Point mutations in a nanobody modelled against a metallo-beta-lactamase domain-containing protein from Panagrolaimus davidi

Target sequence: MLLLFQSNSTFLTPNVKIIKTPGHTSEDISVIVSNTDKYGTIAISGDIFISDKDIDFPMMWKKFSHDIHEQEHSRRELICAANFIVPGHGKVFKVSSEIKNGVNCGNNENGRNHGFSRGRFN

Starting nanobody sequence: QVQLVESGGGLVQAGGSLRLSCAASRRLSDDNTMAWFRQAPGKEREFVAKIFVLFGFATYGDSVKGRFTISRDKGKNTVYLQMDSLKPEDTAVYYCAALEEMREYVRESDVDYWGQGTQVTVSS

Computed backbone of the complex, before any changes:
Amino acid sequence: MLLLFQSNSTFLTPNVKIIKTPGHTSEDISVIVSNTDKYGTIAISGDIFISDKDIDFPMMWKKFSHDIHEQEHSRRELICAANFIVPGHGKVFKVSSEIKNGVNCGNNENGRNHGFSRGRFN
Amino acid sequence: QVQLVESGGGLVQAGGSLRLSCAASRRLSDDNTMAWFRQAPGKEREFVAKIFVLFGFATYGDSVKGRFTISRDKGKNTVYLQMDSLKPEDTAVYYCAALEEMREYVRESDVDYWGQGTQVTVSS
Repeated sequence: MLLLFQSNSTFLTPNVKIIKTPGHTSEDISVIVSNTDKYGTIAISGDIFISDKDIDFPMMWKKFSHDIHEQEHSRRELICAANFIVPGHGKVFKVSSEIKNGVNCGNNENGRNHGFSRGRFN
Repeated sequence: QVQLVESGGGLVQAGGSLRLSCAASRRLSDDNTMAWFRQAPGKEREFVAKIFVLFGFATYGDSVKGRFTISRDKGKNTVYLQMDSLKPEDTAVYYCAALEEMREYVRESDVDYWGQGTQVTVSS
């Protein structure tokens, strides 16, 4: 189910929304799933996060980035929205309070989104 | 430990359809990623599709996108691969795969459990 939309996000179900998270390419999207029993809010980021290791080693994602500044913004949005992230090339990882504090989540949300889905729900 | 048993393979004419099933020996965890891989003669095993058990999000290899659909049953112990518009190059042994954790991109080395495989042959 591919969606084109005018806003920065769209809801597929009450708990599942797609948001635009460009930077690794010009058209990346991420899927946000809320209210899960084990994971709370979990984000499927694609290669916006290569793995949990790219938080400590930023060159892992920067060297493949289409636009580093856009990707930094997208990464911050995901960090602030999610309790867990499923990266493109690694296993799911927890977004710790230390990680959230490192990007100062209190002032990054302004409602902007981008969209194009790679996955489908079946 | 989980055992995975594929079924539904066979011989089909080009342009036809097949539906593969993968039965797990017990209910799958919400943490699991289920996937299909295939291996054509003389080639390396290639990713076909994956699905997250928790919420049904699926992705596909480029060569099958738009023609194949992965899905799961409500009981979370069977995964399906609907294969439409089949081509001779889809001829392969198809393997069901399970991962104990969610991964967006699934490599062969990430798989924790493999099925035995089912043969699909597409004739021209």

The site combines hydrophobic strand residues of the target (Val31, Val33, Ile42 and Ile44) with loops bearing Thr36, Lys38, Tyr39, Gly46 and the stretch from Gly88 to Val92. The nanobody initially reaches it through Asp31 in CDR1, Phe52, Leu54 and Phe55 along with Phe57 in CDR2, and residues 102 to 105 in CDR3. Numbering runs sequentially along each chain and follows no antibody scheme. Every structure and effect reported here comes from computational prediction, not measurement. All mutations are in the nanobody, and each is made in, and compared with, the current lead, which at first is the starting design.

(1) Phe57→Val shrinks a CDR2 side chain that lies against target Val31 and Ile44. The mutation is predicted to be neutral and is not kept. Valine finds no stable partner, and the nanobody shifts, losing the Met102 backbone hydrogen bond to target Val92 and the Arg103 contact with target Lys91. The ring appears dispensable, although the contacts do not explain why these losses cost so little.

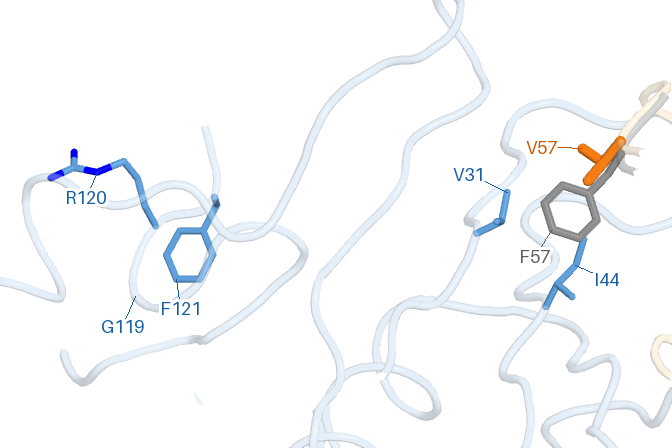
Phe57→Val near target Val31 and Ile44, with the old side chain gray, the new one orange and target residues blue. Here and below, any dashes link polar atoms that lie close in one sampled model; a bond that most other predictions lack is treated as absent in the text.

(2) Asp31→Pro replaces a CDR1 residue that packs against target Lys38, forms a salt bridge with it and hydrogen-bonds to target Tyr39. Predicted binding is about the same, so the current lead stands. Proline only rests on Tyr39. In the altered pose, Met102 leaves target Tyr39 and Ile42, while Glu104 gains a backbone hydrogen bond to target Pro87 that may offset the losses.

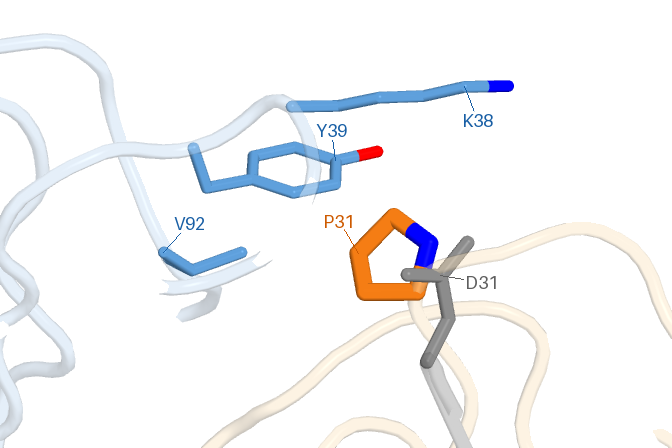
Asp31→Pro with target Lys38, Tyr39 and Val92.

(3) Asp31→Asn removes the charge that pairs with target Lys38 while preserving the side chain's size. This mutant is a poorer predicted binder and is set aside. Asparagine hydrogen-bonds to and packs against target Tyr39 but loses Lys38, and Met102 slips off target Ile42 as the pose changes. The missing salt bridge may contribute, but cannot be the whole reason, since proline also lacks it.

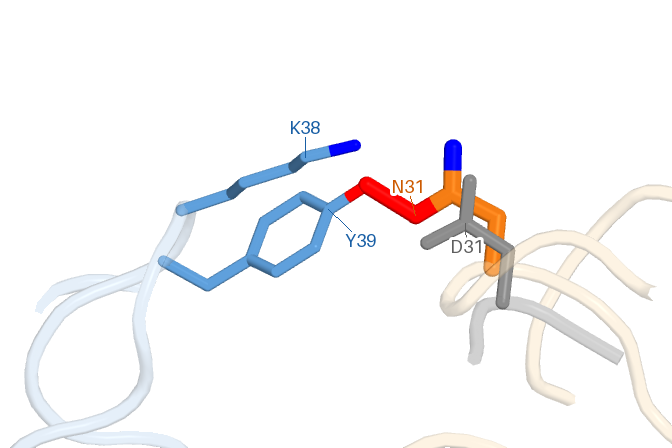
Asp31→Asn beside target Lys38 and Tyr39.

(4) Asp31→Glu lengthens the acidic side chain facing target Lys38 and Tyr39 by one methylene group. The change is computed to be unfavorable, and aspartate stays. Both the salt bridge and the hydrogen bond survive, but the nanobody moves, bringing Tyr105 onto target Gly46 and taking Arg103 off target Lys91. Accommodating the longer acid may compromise the fit elsewhere.

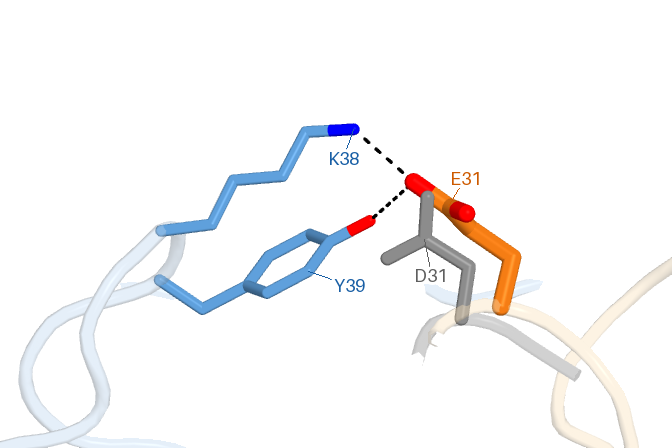
Asp31→Glu and the target residues Lys38 and Tyr39.

(5) Arg103→Pro alters a CDR3 residue lying along target Gly90 and Lys91. It is predicted to weaken binding greatly and is discarded. No reliable binding mode emerges, so new contacts cannot be assigned. Proline lacks arginine's reach and restricts the backbone, which could disturb the neighboring hydrogen bonds from Met102 and Tyr105 to the target's main chain.

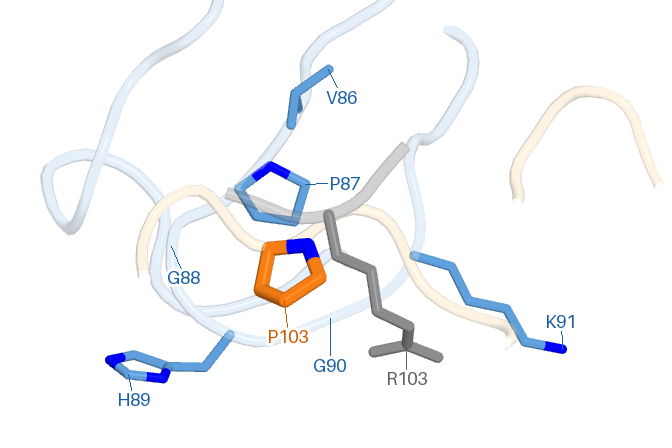
Arg103→Pro alongside the target segment from Val86 to Lys91.

(6) Tyr105→Val removes a CDR3 ring at a position that contacts target Gly88 and His89 and forms a backbone hydrogen bond with Gly88. The predicted effect is neutral, leaving the current lead unchanged. Despite a shift in pose, valine retains both contacts and the hydrogen bond. Main-chain bonding needs no aromatic side chain, which suggests that the ring adds little here.

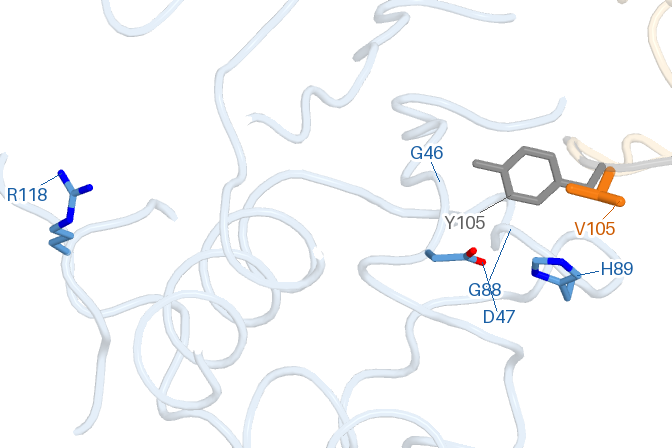
Tyr105→Val with target Gly46, Asp47, Gly88 and His89.

(7) Met102→Leu changes a CDR3 residue that packs against target Tyr39 and Ile42 and shares a backbone hydrogen bond with target Val92. The mutation is predicted to strengthen binding, and this mutant becomes the current lead. Leucine keeps Tyr39 and the hydrogen bond, exchanging Ile42 for packing against target Val86 and Val92. The pose adjusts, and Tyr105 loses its packing on target Gly88. A branched, less flexible side chain probably fits this hydrophobic patch more snugly.

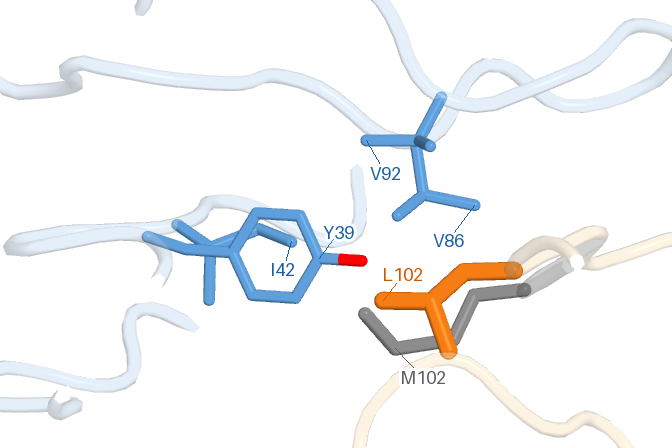
Met102→Leu among target Tyr39, Ile42, Val86 and Val92.

(8) Arg103→Ser shortens the side chain that runs over target Gly90 and Lys91. The result is a poorer predicted binder, which is not retained. Serine only grazes target Val86 and Gly90, and is probably too small to cover the loop surface that arginine occupies.

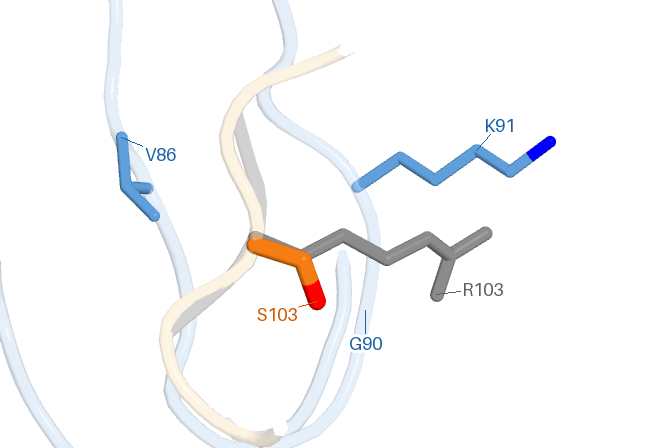
Arg103→Ser near target Val86, Gly90 and Lys91.

(9) Leu102→Gln puts an amide in place of the side chain nestled against target Tyr39, Val86 and Val92. This is computed to be highly unfavorable, so leucine remains. The complex cannot be modelled with confidence. Burying a polar group among largely nonpolar residues would cost it its hydrogen bonds to water, a plausible reason why methionine and leucine both fare better.

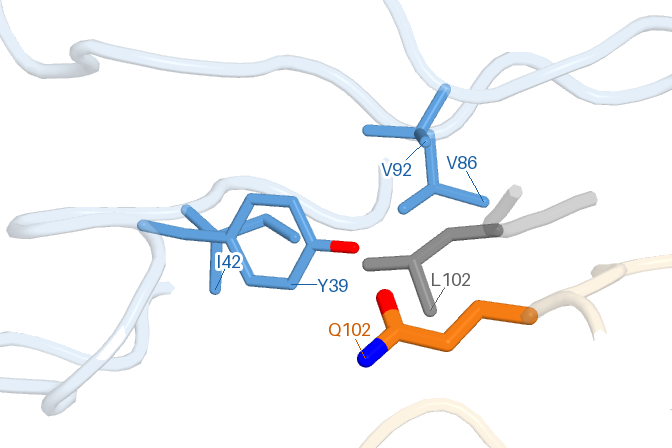
Leu102→Gln with target Tyr39, Ile42, Val86 and Val92.

(10) Asp31→Phe exchanges the acid that bonds to target Lys38 and Tyr39 for an aromatic ring. The mutant is a much poorer predicted binder and is dropped. Its placement on the target is uncertain. Given the tolerance of proline, lost polar bonds alone are an unlikely cause, and the bulk of the ring may be the greater problem.

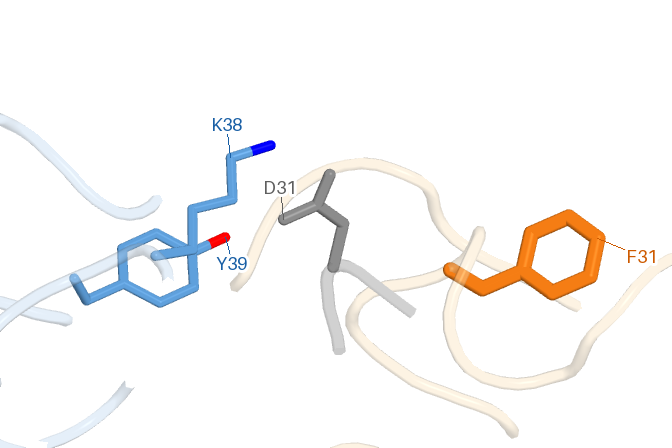
Asp31→Phe, laid onto the earlier design's pose, beside target Lys38 and Tyr39.

(11) Phe55→Trp enlarges a CDR2 ring seated on target Val33 and Ile44. The mutation is predicted to be deleterious and is not adopted. Tryptophan holds on to Val33 but contacts target Ile42 in place of Ile44. The larger indole presumably cannot sit on the strands as phenylalanine does, so added hydrophobic area brings no advantage.

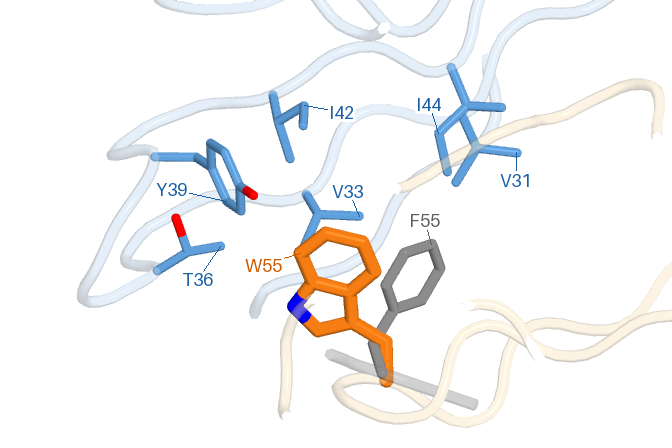
Phe55→Trp against target Val31, Val33, Ile42 and Ile44.

(12) Arg103→Lys preserves the positive charge of the residue covering target Gly90 and Lys91. Predicted binding weakens sharply, and arginine is kept. Lysine makes only glancing contact with both residues. Leu102 also loses its packing on target Val92, although Tyr105 regains target Gly88. Charge is evidently insufficient, and arginine's flat guanidinium group may be what matters. The contacts do not readily explain so large a penalty relative to that of serine.

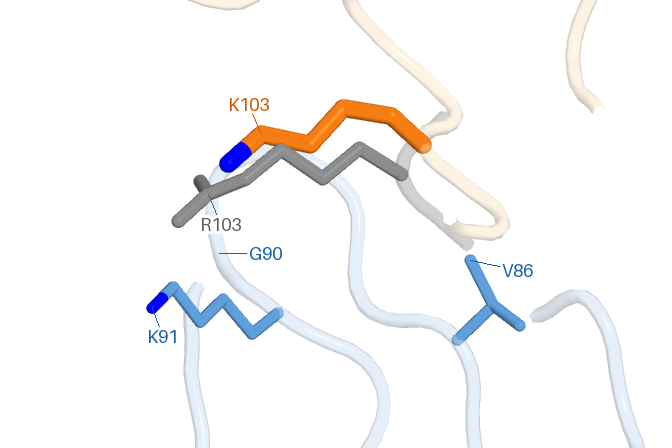
Arg103→Lys next to target Val86, Gly90 and Lys91.

(13) Arg103→Tyr sets an uncharged aromatic residue where arginine meets target Gly90 and Lys91. This substitution is predicted to be neutral and does not displace the current lead. Tyrosine reproduces both contacts. Together with the proline, serine and lysine mutants, this suggests that the position needs a large side chain with a planar group, able to lie against the exposed backbone of a glycine.

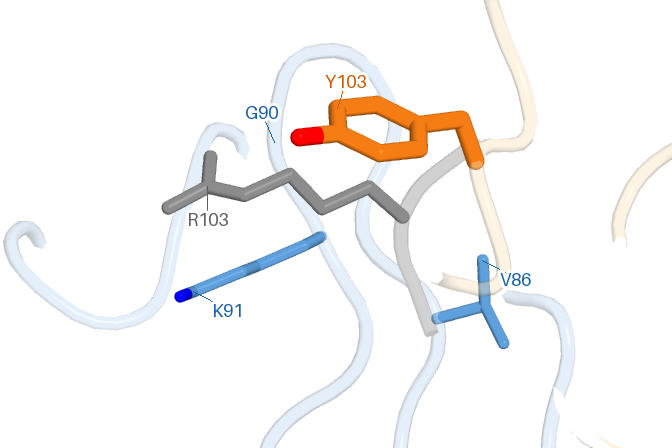
Arg103→Tyr with target Val86, Gly90 and Lys91.

(14) Glu101→Ile makes a CDR3 residue that touches target Lys91 hydrophobic. The change is computed to be unfavorable, so glutamate stays. Isoleucine keeps the Lys91 contact and adds one with target Val92, so packing does not account for the result. An acid near the lysine may be electrostatically useful even without a salt bridge, or β-branching may suit the loop poorly.

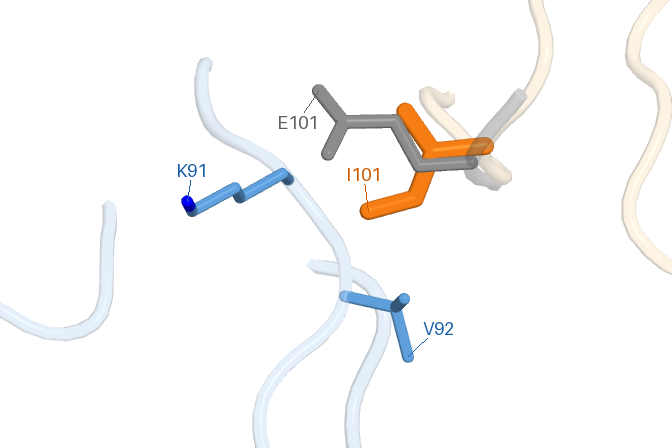
Glu101→Ile beside target Lys91 and Val92.

(15) Tyr105→Arg introduces a positive charge at a position that, in the current lead, packs only against target His89. The mutant is a better predicted binder and takes over as the current lead. Arginine still packs on His89, and it also forms a salt bridge with target Asp47 and hydrogen bonds to His89 and the Gly88 backbone. The gain probably comes from a long, charged hydrogen-bond donor reaching polar partners, Asp47 in particular, that neither tyrosine nor valine engages in this way.

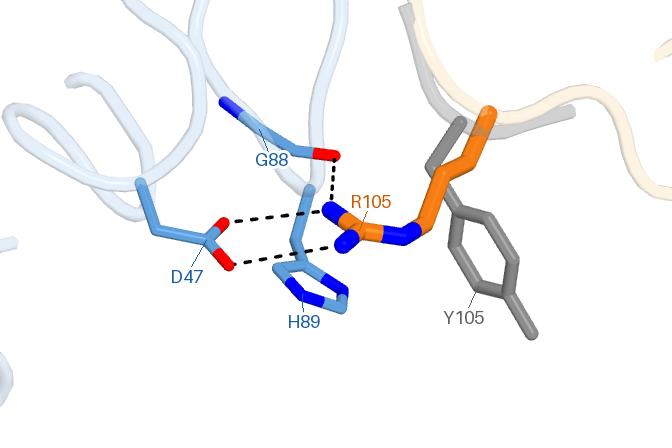
Tyr105→Arg with target Asp47, Gly88 and His89.

(16) Phe55→Arg places a charged side chain where the ring contacts target Val33 and Ile44. It is predicted to be strongly deleterious and is not carried forward. No dependable pose is obtained. These hydrophobic strand residues offer nothing to compensate a buried charge, which likely explains why arginine suits this position so much less than position 105.

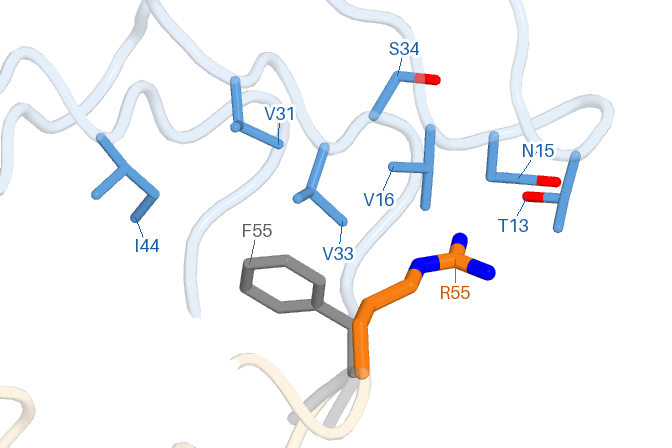
Phe55→Arg, laid onto the earlier design's pose, near target Val16, Val31, Val33 and Ile44.

(17) Glu104→Tyr replaces a CDR3 acid that, in the current lead, only brushes target Ile44, Val86, Pro87, Gly88 and Gly90. The mutation is predicted to be beneficial and is kept. The nanobody resettles, with tyrosine packed against target Ile44, Gly46 and Gly88. The two glycines probably leave room for a broad ring, which also spares this mostly nonpolar surface an unpaired charge.

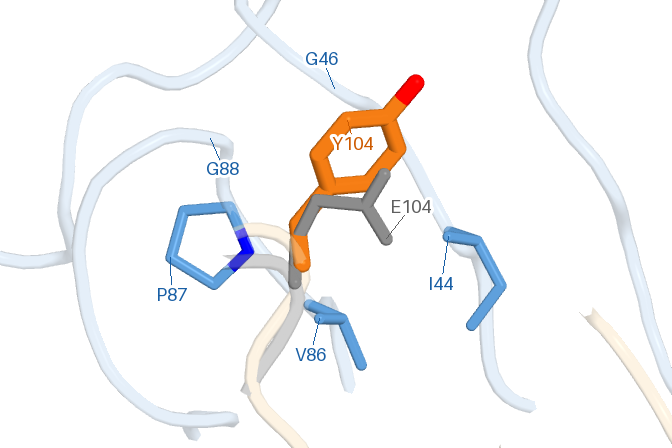
Glu104→Tyr among target Ile44, Gly46, Val86, Pro87 and Gly88.

The best design overall is Met102→Leu + Glu104→Tyr + Tyr105→Arg, with all its changes in CDR3. It is a much better predicted binder than the starting nanobody, and its interface is modelled with confidence.

Final nanobody sequence: QVQLVESGGGLVQAGGSLRLSCAASRRLSDDNTMAWFRQAPGKEREFVAKIFVLFGFATYGDSVKGRFTISRDKGKNTVYLQMDSLKPEDTAVYYCAALEELRYRVRESDVDYWGQGTQVTVSS

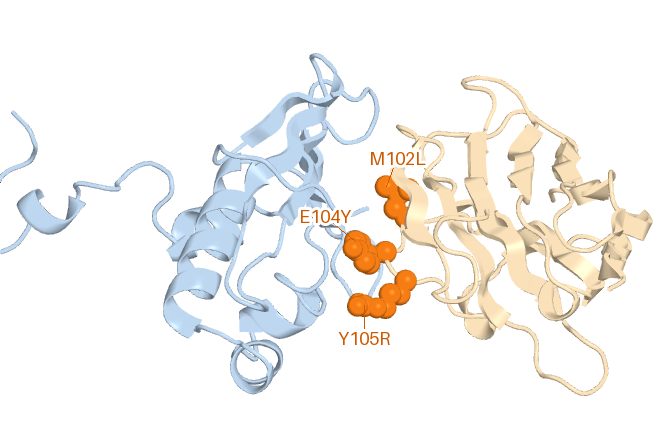
The whole final complex, with the target pale blue, the nanobody pale orange and the side chains that differ from the start as orange spheres.

The predictions favor a hydrophobic center flanked by specific polar contacts. In the final model, CDR2 covers the target's strands, with Phe55 on Val16, Val31, Val33 and Ile44, and Phe52 on Ile44 and Val86. Phenylalanine is preferred at nanobody position 55, whereas position 57 tolerates valine. Phe52 and Leu54, which touches target Thr36, remain untested.

In CDR3, the predictions favor leucine at 102 against target Tyr39, Val86 and Val92, a large planar side chain (arginine or tyrosine) at 103 over target Gly90 and Lys91, tyrosine at 104 on target Ile44, Gly46 and Gly88, and arginine at 105 to pair with target Asp47. Near the target's lysines, they support keeping the nanobody's Glu101 and Asp31, although proline is tolerated at 31. They argue against polar or charged groups at 55 and 102, extra bulk at 31 and 55, isoleucine at 101, and proline, serine or lysine at 103. Even conservative exchanges, such as Asp31→Glu and Arg103→Lys, are predicted to weaken binding when they preserve charge but alter shape.